Q: What is the target?

A: It is a bacterial 2-amino-3-ketobutyrate coenzyme A ligase, possibly just one domain of it.

Q: Here is the target sequence: MRQRSRPYLFSNTLAPAVAAGSIKAIELIENDTFLRDKLFENTKLFASLISDIGLEAEFKGSPIIPIMLYDEHKAVKMARLMYESGVYVVAFSYPVVPKGKARIRTQMSAALSTDDIRFVVEKFKEAKAKM

And the starting minibinder: QHHRLSRAERRARLREFLADARDYLERVERLPESAPVGAVVMKIDLDGERFIFLAGSSKREAREMVRAAIRYVRRLLQ

The predicted pose of the binder on its target:
């Protein structure tokens, strides 16, 4: 089992391969340094690009990046707009998170290309403009 | 180089995704509710159709993400 005091940076070995057209799911292996480094770089890039478009996100060493919206209705609307444009994300609000601290919580993966990350960020930019 | 799949090939690939997604759900359902679920990368990049799923670090989140992907693909097959 992973240490209690740290969030997982990688999934355990139970991740299956899931294919969609030309897409592969990648199993994350704890001792694969390349996958760990790629996950870190993807997460850092995502957080940087999200900040560049004016959304509040901060990389703190975890592949889980919250995008803070504070208002529950804004978080739900943005998640819906994202789904409609080709990105599934989940809004979190009270009681899962404190009242007034609603957010979209994203999970990065080593399987995402730089182009995938830029696509996701562009969709967030478009959704922001529609808010 | 861009190669366009036939309608039959596209549908076969989408049905294969549905089979894989159902198999994954069966595996997830056998996990304890408290078990961490491995990161699942799901994306669709098929003849201009692009969809990326960015959730699923718990059993509940993985279940919901895979169900959303199944619904999306079923719409593409209609």
């Amino acid at each position: 089992m992973r240490q209690r005091s740290r969030p997982y940076l990688f999934s355990n070995t139970l991740a299956p391969a899931v294919a969609a057209g030309s897409i592969k799911a990648i199993e994350l292996i704890e001792n694969d340094t390349f996958l760990r480094d790629k996950l870190f770089e993807n997460t850092k890039l995502f957080a940087s690009l999200i900040s560049d478009i004016g959304l509040e996100a901060e990389f703190k060493g975890s592949p889980i990046i919250p995008i803070m919206l504070y208002d529950e209705h804004k978080a739900v609307k943005m998640a819906r707009l994202m789904y409609e444009s080709g990105v599934y994300v989940v809004a979190f609000s009270y009681p899962v998170v404190p009242k007034g601290k609603a957010r979209i919580r994203t999970q990065m993966s080593a399987a995402l290309s730089t182009d995938d990350i830029r696509f996701v960020v562009e969709k967030f930019k478009e959704a922001k403009a529609k808010m | 180089q861009h190669h366009r799949l036939s309608r039959a090939e596209r549908r076969a690939r989408l049905r294969e995704f549905l089979a894989d997604a159902r198999d994954y759900l069966e595996r997830v359902e056998r996990l304890p509710e408290s078990a961490p679920v491995g990161a699942v990368v799901m994306k669709i990049d098929l003849d201009g159709e692009r969809f990326i799923f960015l959730a699923g670090s718990s059993k509940r989140e993985a279940r919901e993400m895979v169900r959303a992907a199944i619904r999306y693909v079923r719409r593409l097959l209609q």

Where do they meet?

A: The binder's second strand pairs with the backbone of target G86 and Y88. Around it lie the target's aromatic Y83 and F119, nonpolar L112, and acidic D115 and D116. All structures and outcomes here are computed predictions, and none is measured. Each variant is compared with the template, the best design so far.

Q: Binder R50 forms salt bridges with target D115 and D116 and rests against F119. What does R50W do?

A: It brings a predicted loss, and the binder has no reliable placement. Tryptophan offers a large surface but no positive charge, which the two aspartates probably need.

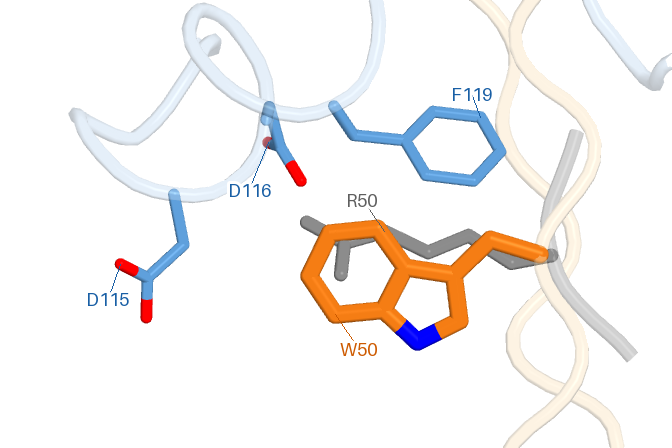
R50W near target D115, D116 and F119, with the old side chain gray, the new one orange and target residues blue. In every panel, a dashed line is a polar contact in that particular model; some don't hold up in repeat predictions, and the text doesn't count them.

Q: Binder F51 lies against target Y83, G86, V87 and Y88, and binder M65 against Y88. What about F51Y with M65Y?

A: The pair gives a predicted loss. In a shifted pose, Y51 keeps its neighbors and hydrogen-bonds to the backbone of target Y83, while Y65 reaches target V90 as well as Y88. These extra contacts do not explain the loss, and neither substitution is isolated.

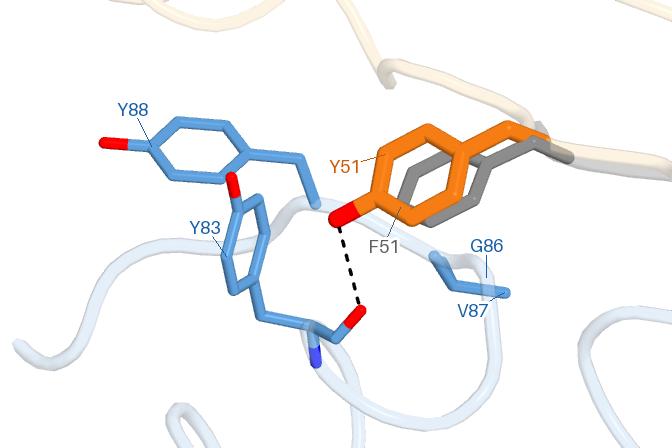
F51Y beside target Y83, G86, V87 and Y88.

Q: Binder L46, in the first strand, only grazes target G21. How does L46R fare?

A: The predicted loss is large, with no dependable pose. So faint a contact explains little, though leucine may support the binder's own fold.

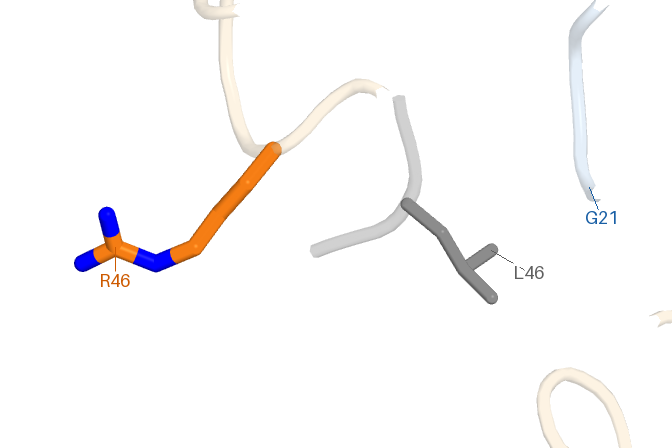
L46R near target G21, with the variant laid onto the earlier pose.

Q: Binder F17, in the first helix, has no lasting target contact. And F17M?

A: The prediction is essentially unchanged. M17 also stays off the target, although the pose moves, bringing binder A39 to target Q107 and binder V41 to target S109 and L112. One nonpolar side chain apparently stands in for another.

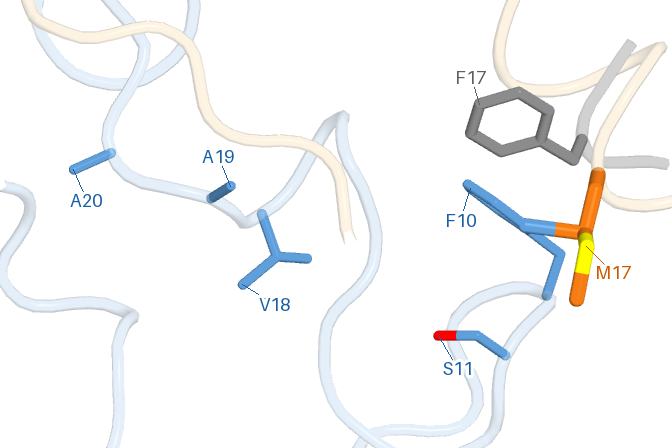
F17M with target F10, S11, V18, A19 and A20.

Q: What if F51E replaces the ring lying against target Y83 and G86 through Y88?

A: A large predicted loss follows, and the docking becomes uncertain. Glutamate probably suits this patch poorly, since it gives up the ring's surface and brings a charge that is costly to bury.

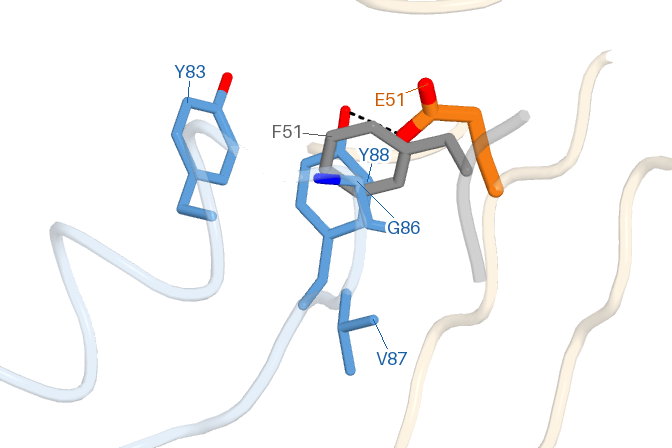
F51E beside target Y83, G86, V87 and Y88.

Q: Binder L31 sits in a loop without a persistent target contact. What comes of L31I?

A: There is no appreciable predicted change. I31 makes no regular contact either, and the shifted pose adds the same contacts as with F17M. This conservative substitution seems to be tolerated.

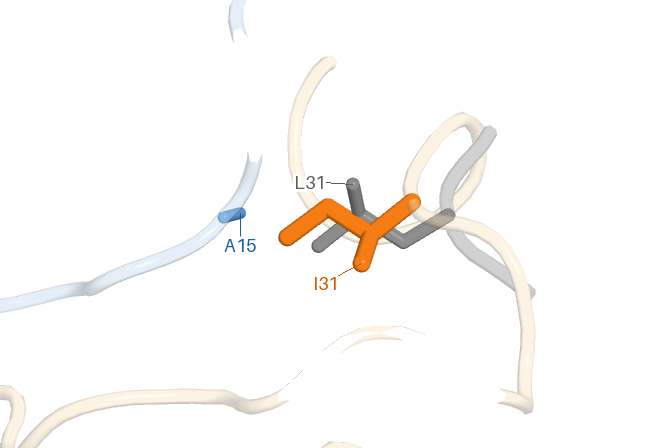
L31I near target A15, with the old binder laid onto the new pose.

Q: What does R50V do in place of the arginine bridging target D115 and D116?

A: It causes a large predicted loss and leaves the placement unresolved. Valine and tryptophan differ greatly in size but both lack charge, which suggests that the salt bridges matter.

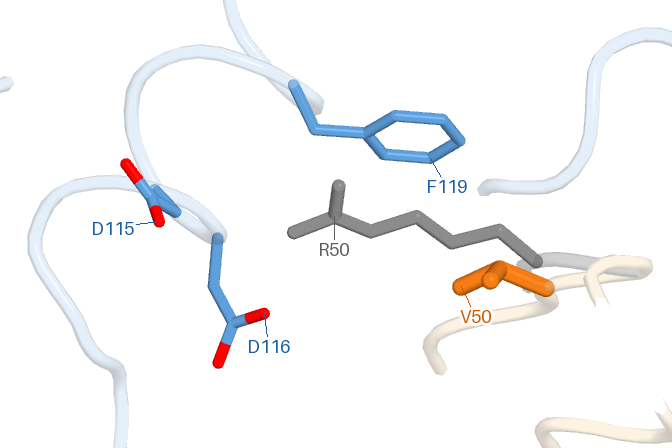
R50V near target D115, D116 and F119.

Q: Binder I52 pairs its backbone with target G86 and Y88, and its side chain meets D116 and F119. What about I52W together with F17I, at that noncontacting helix position?

A: Together they produce a large predicted loss, with no trustworthy pose. Tryptophan may crowd the strand pairing, but F17I could also disturb the binder's fold.

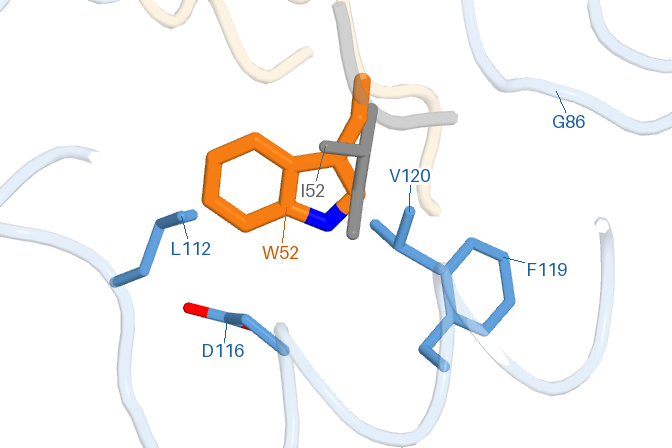
I52W among target G86, L112, D116, F119 and V120.

Q: And I52T alone, at the same contact with target D116 and F119?

A: That is a predicted loss. The backbone hydrogen bonds survive a shift in pose, but T52 touches target V120 instead of D116 and F119. Smaller and more polar, threonine probably fills the space less well.

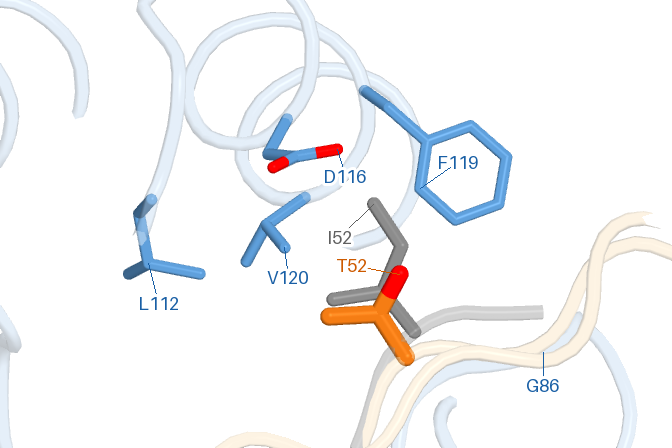
I52T among target G86, L112, D116, F119 and V120.

Q: Binder D20, in the first helix, holds no consistent target contact. What happens with D20N?

A: A predicted gain makes this the new template. The pose adjusts, with N20 against target I23 and binder A39 against target Q107. Removing the charge may ease the approach to a nonpolar surface. The A39 contact is unlikely to be the whole reason, since it also appears in variants that gain nothing.

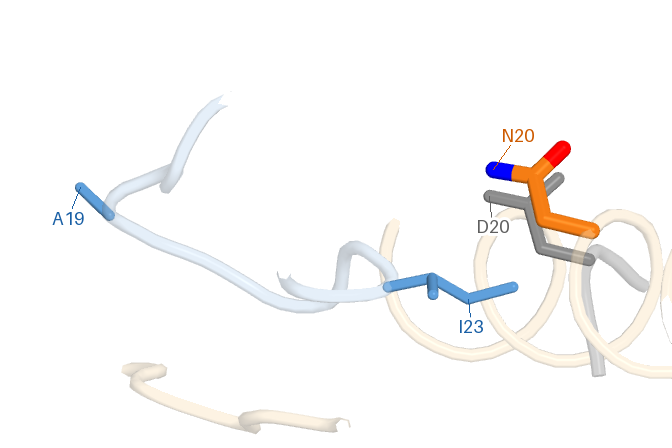
D20N near target A19 and I23.

Q: In this template, binder Y24 has no stable target contact, and binder D45 skims target A20 and G21. How do Y24L and D45R fare together?

A: They come out as a predicted loss. In a shifted pose, L24 meets target L14, while R45 pairs its backbone with target S22 and forms salt bridges with D115 and D116. These favorable-looking contacts leave the loss unexplained, though R45 might compete with binder R50 for the aspartates.

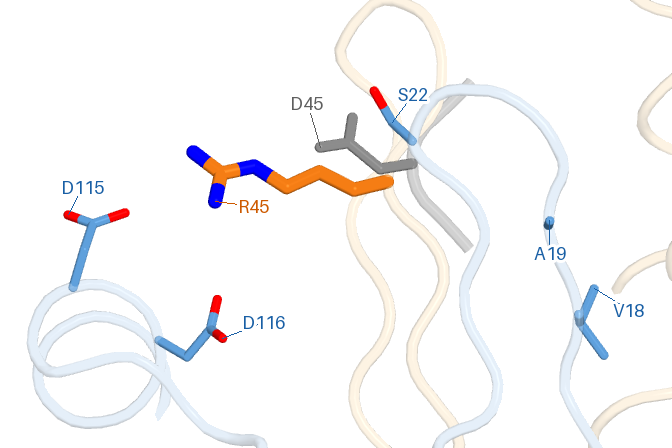
D45R with target V18, A19, S22, D115 and D116.

Q: Two binder loop residues are near target Q107, A39 resting against it and A55 just brushing it. What about A39P with A55G?

A: This pair earns a predicted gain and becomes the template. Both positions keep similar contacts, but the pose moves, separating binder F17 from target I23 and binder K43 from the like-charged target K24. Relief of that repulsion may help, as may proline's rigidity or glycine's freedom to turn. Neither substitution can be credited alone.

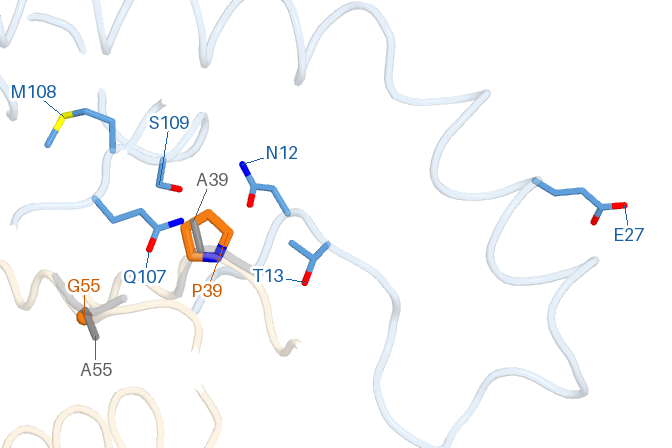
A39P and A55G with target N12, T13, E27, Q107, M108 and S109.

Q: Binder G56, in a loop, has only a glancing contact with target Q107. What does G56Y do?

A: The result is a large predicted loss, even though Y56 lies against target F92 and R105 and hydrogen-bonds to the R105 backbone. The loop may need glycine's small size or backbone flexibility.

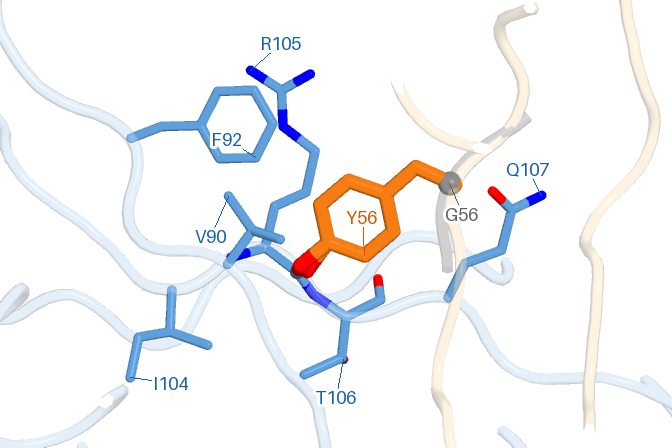
G56Y with target V90, F92, I104, R105, T106 and Q107.

Q: Binder K43 forms a salt bridge with target D116 and meets target Y8 through both backbone and side chain. And K43R?

A: The prediction stays about level, so the template keeps lysine. In a shifted pose, R43 loses Y8 but retains the salt bridge, suggesting that either positive side chain serves.

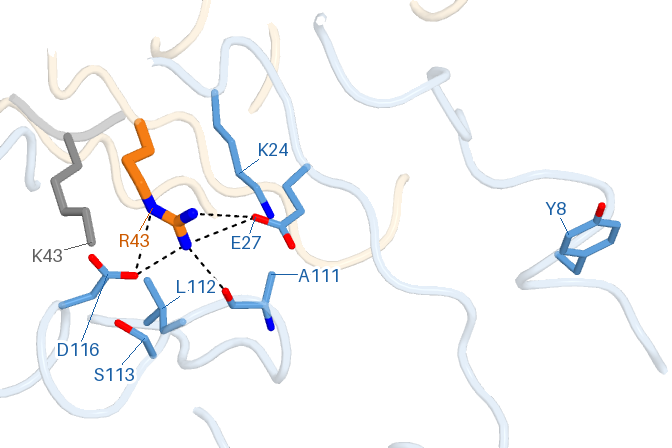
K43R with target Y8, K24, E27, L112 and D116.

Q: Binder F51 covers target Y83 and G86 through Y88, while binder Y72 scarcely reaches Y83. What comes of F51I with Y72M?

A: A large predicted loss results. The pose moves and M72 settles against target Y83, but I51 retains only G86. Losing the ring's broad coverage is a plausible cause, although Y72M may contribute.

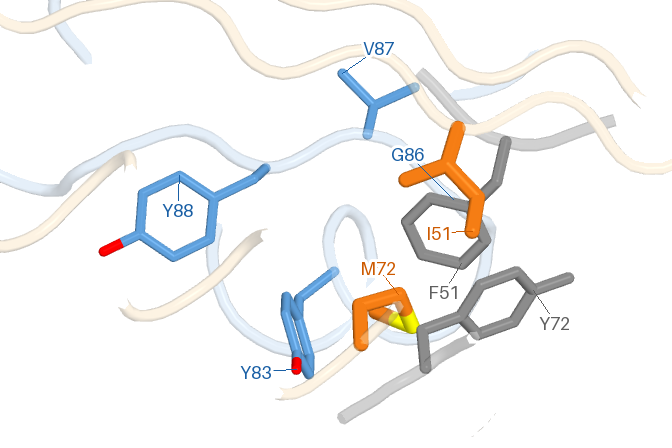
F51I and Y72M beside target Y83, G86, V87 and Y88.

Q: Binder A68, in the second helix, touches target Y88. How does A68R fare?

A: It makes little predicted difference and is not kept. R68 still touches Y88, and binder L54 picks up target V120. There seems to be room for a long side chain, but no reward.

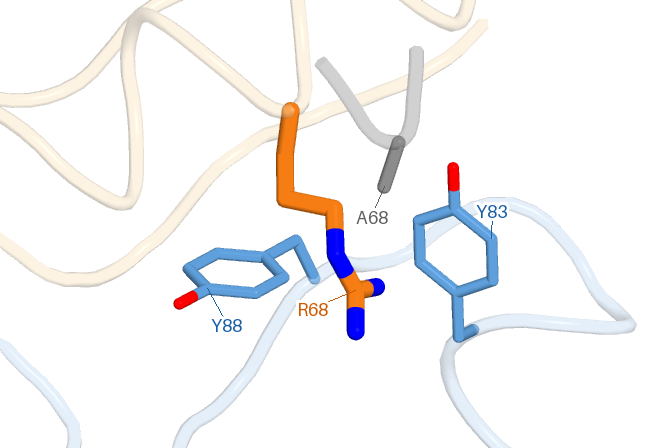
A68R near target Y83 and Y88.

Q: Binder Y24 now rests against target L9. What does Y24L do by itself?

A: It yields a predicted gain and joins the template. L24 has no regular target contact, but in the shifted pose binder K43 hydrogen-bonds to the backbone of target A111 and lies less closely against D116. The benefit may be indirect, through how the binder sits. It also points to D45R in the earlier paired loss, though that template was different.

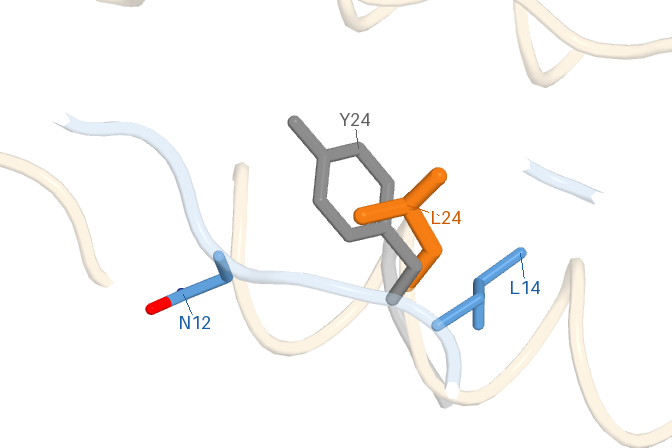
Y24L near target N12 and L14, with the old binder laid onto the new pose.

Q: Binder A21 has no sustained target contact, and binder G38 lightly touches target F10 and S11. What about A21L with G38Y?

A: They bring a large predicted loss. L21 stays off the target and Y38 meets target L14. As the pose shifts, binder K43 loses its bond to target A111, and binder L54 leaves target L112 for V87 and V89. Added bulk at either position may unseat the binder.

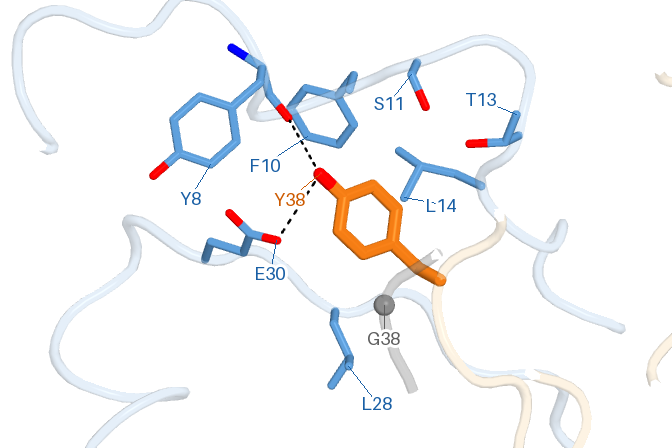
G38Y with target Y8, F10, S11, T13, L14, L28 and E30.

Q: Which design is best overall?

A: The one carrying D20N, Y24L, A39P and A55G, a large predicted gain over the start, with a confidently modelled interface.

Its sequence is: QHHRLSRAERRARLREFLANARDLLERVERLPESAPVGPVVMKIDLDGERFIFLGGSSKREAREMVRAAIRYVRRLLQ

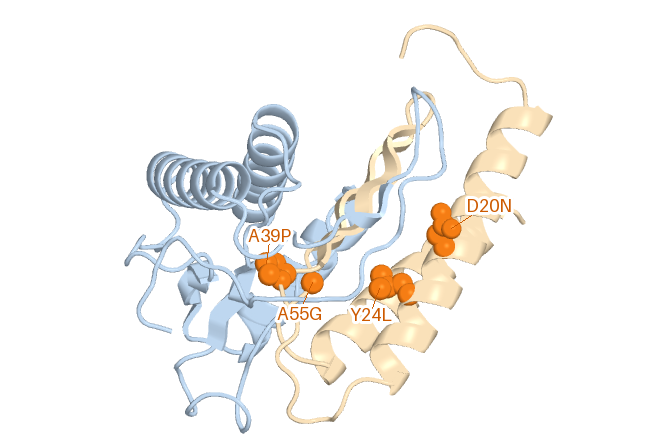
The final complex, with the target pale blue, the binder pale orange and side chains that differ from the start as orange spheres.

Q: What does this target want from a binder?

A: The predictions favor keeping the central strand, where binder I52 and L54 pair with the backbone of target G86 and Y88. Binder position 50 favors arginine for target D115 and D116, with lysine or arginine at 43 also bridging D116. Position 51 favors phenylalanine across target Y83 to Y88, and 52 a medium nonpolar side chain against target F119 and V120.

In support, binder V41 and L54 cover target L112, binder F53, M65 and A68 surround target Y88, and binder E61 and R75 engage target R105 and Y83, respectively. The gains come from around this core: neutral asparagine at binder position 20, leucine at 24, and proline at 39 together with glycine at 55.

The predictions disfavor removing the charge at binder position 50, or introducing glutamate at 51, threonine at 52, arginine at 46 or tyrosine at 56. They also caution against judging a substitution by its new contacts alone, since several variants add hydrogen bonds or salt bridges and still show a predicted loss.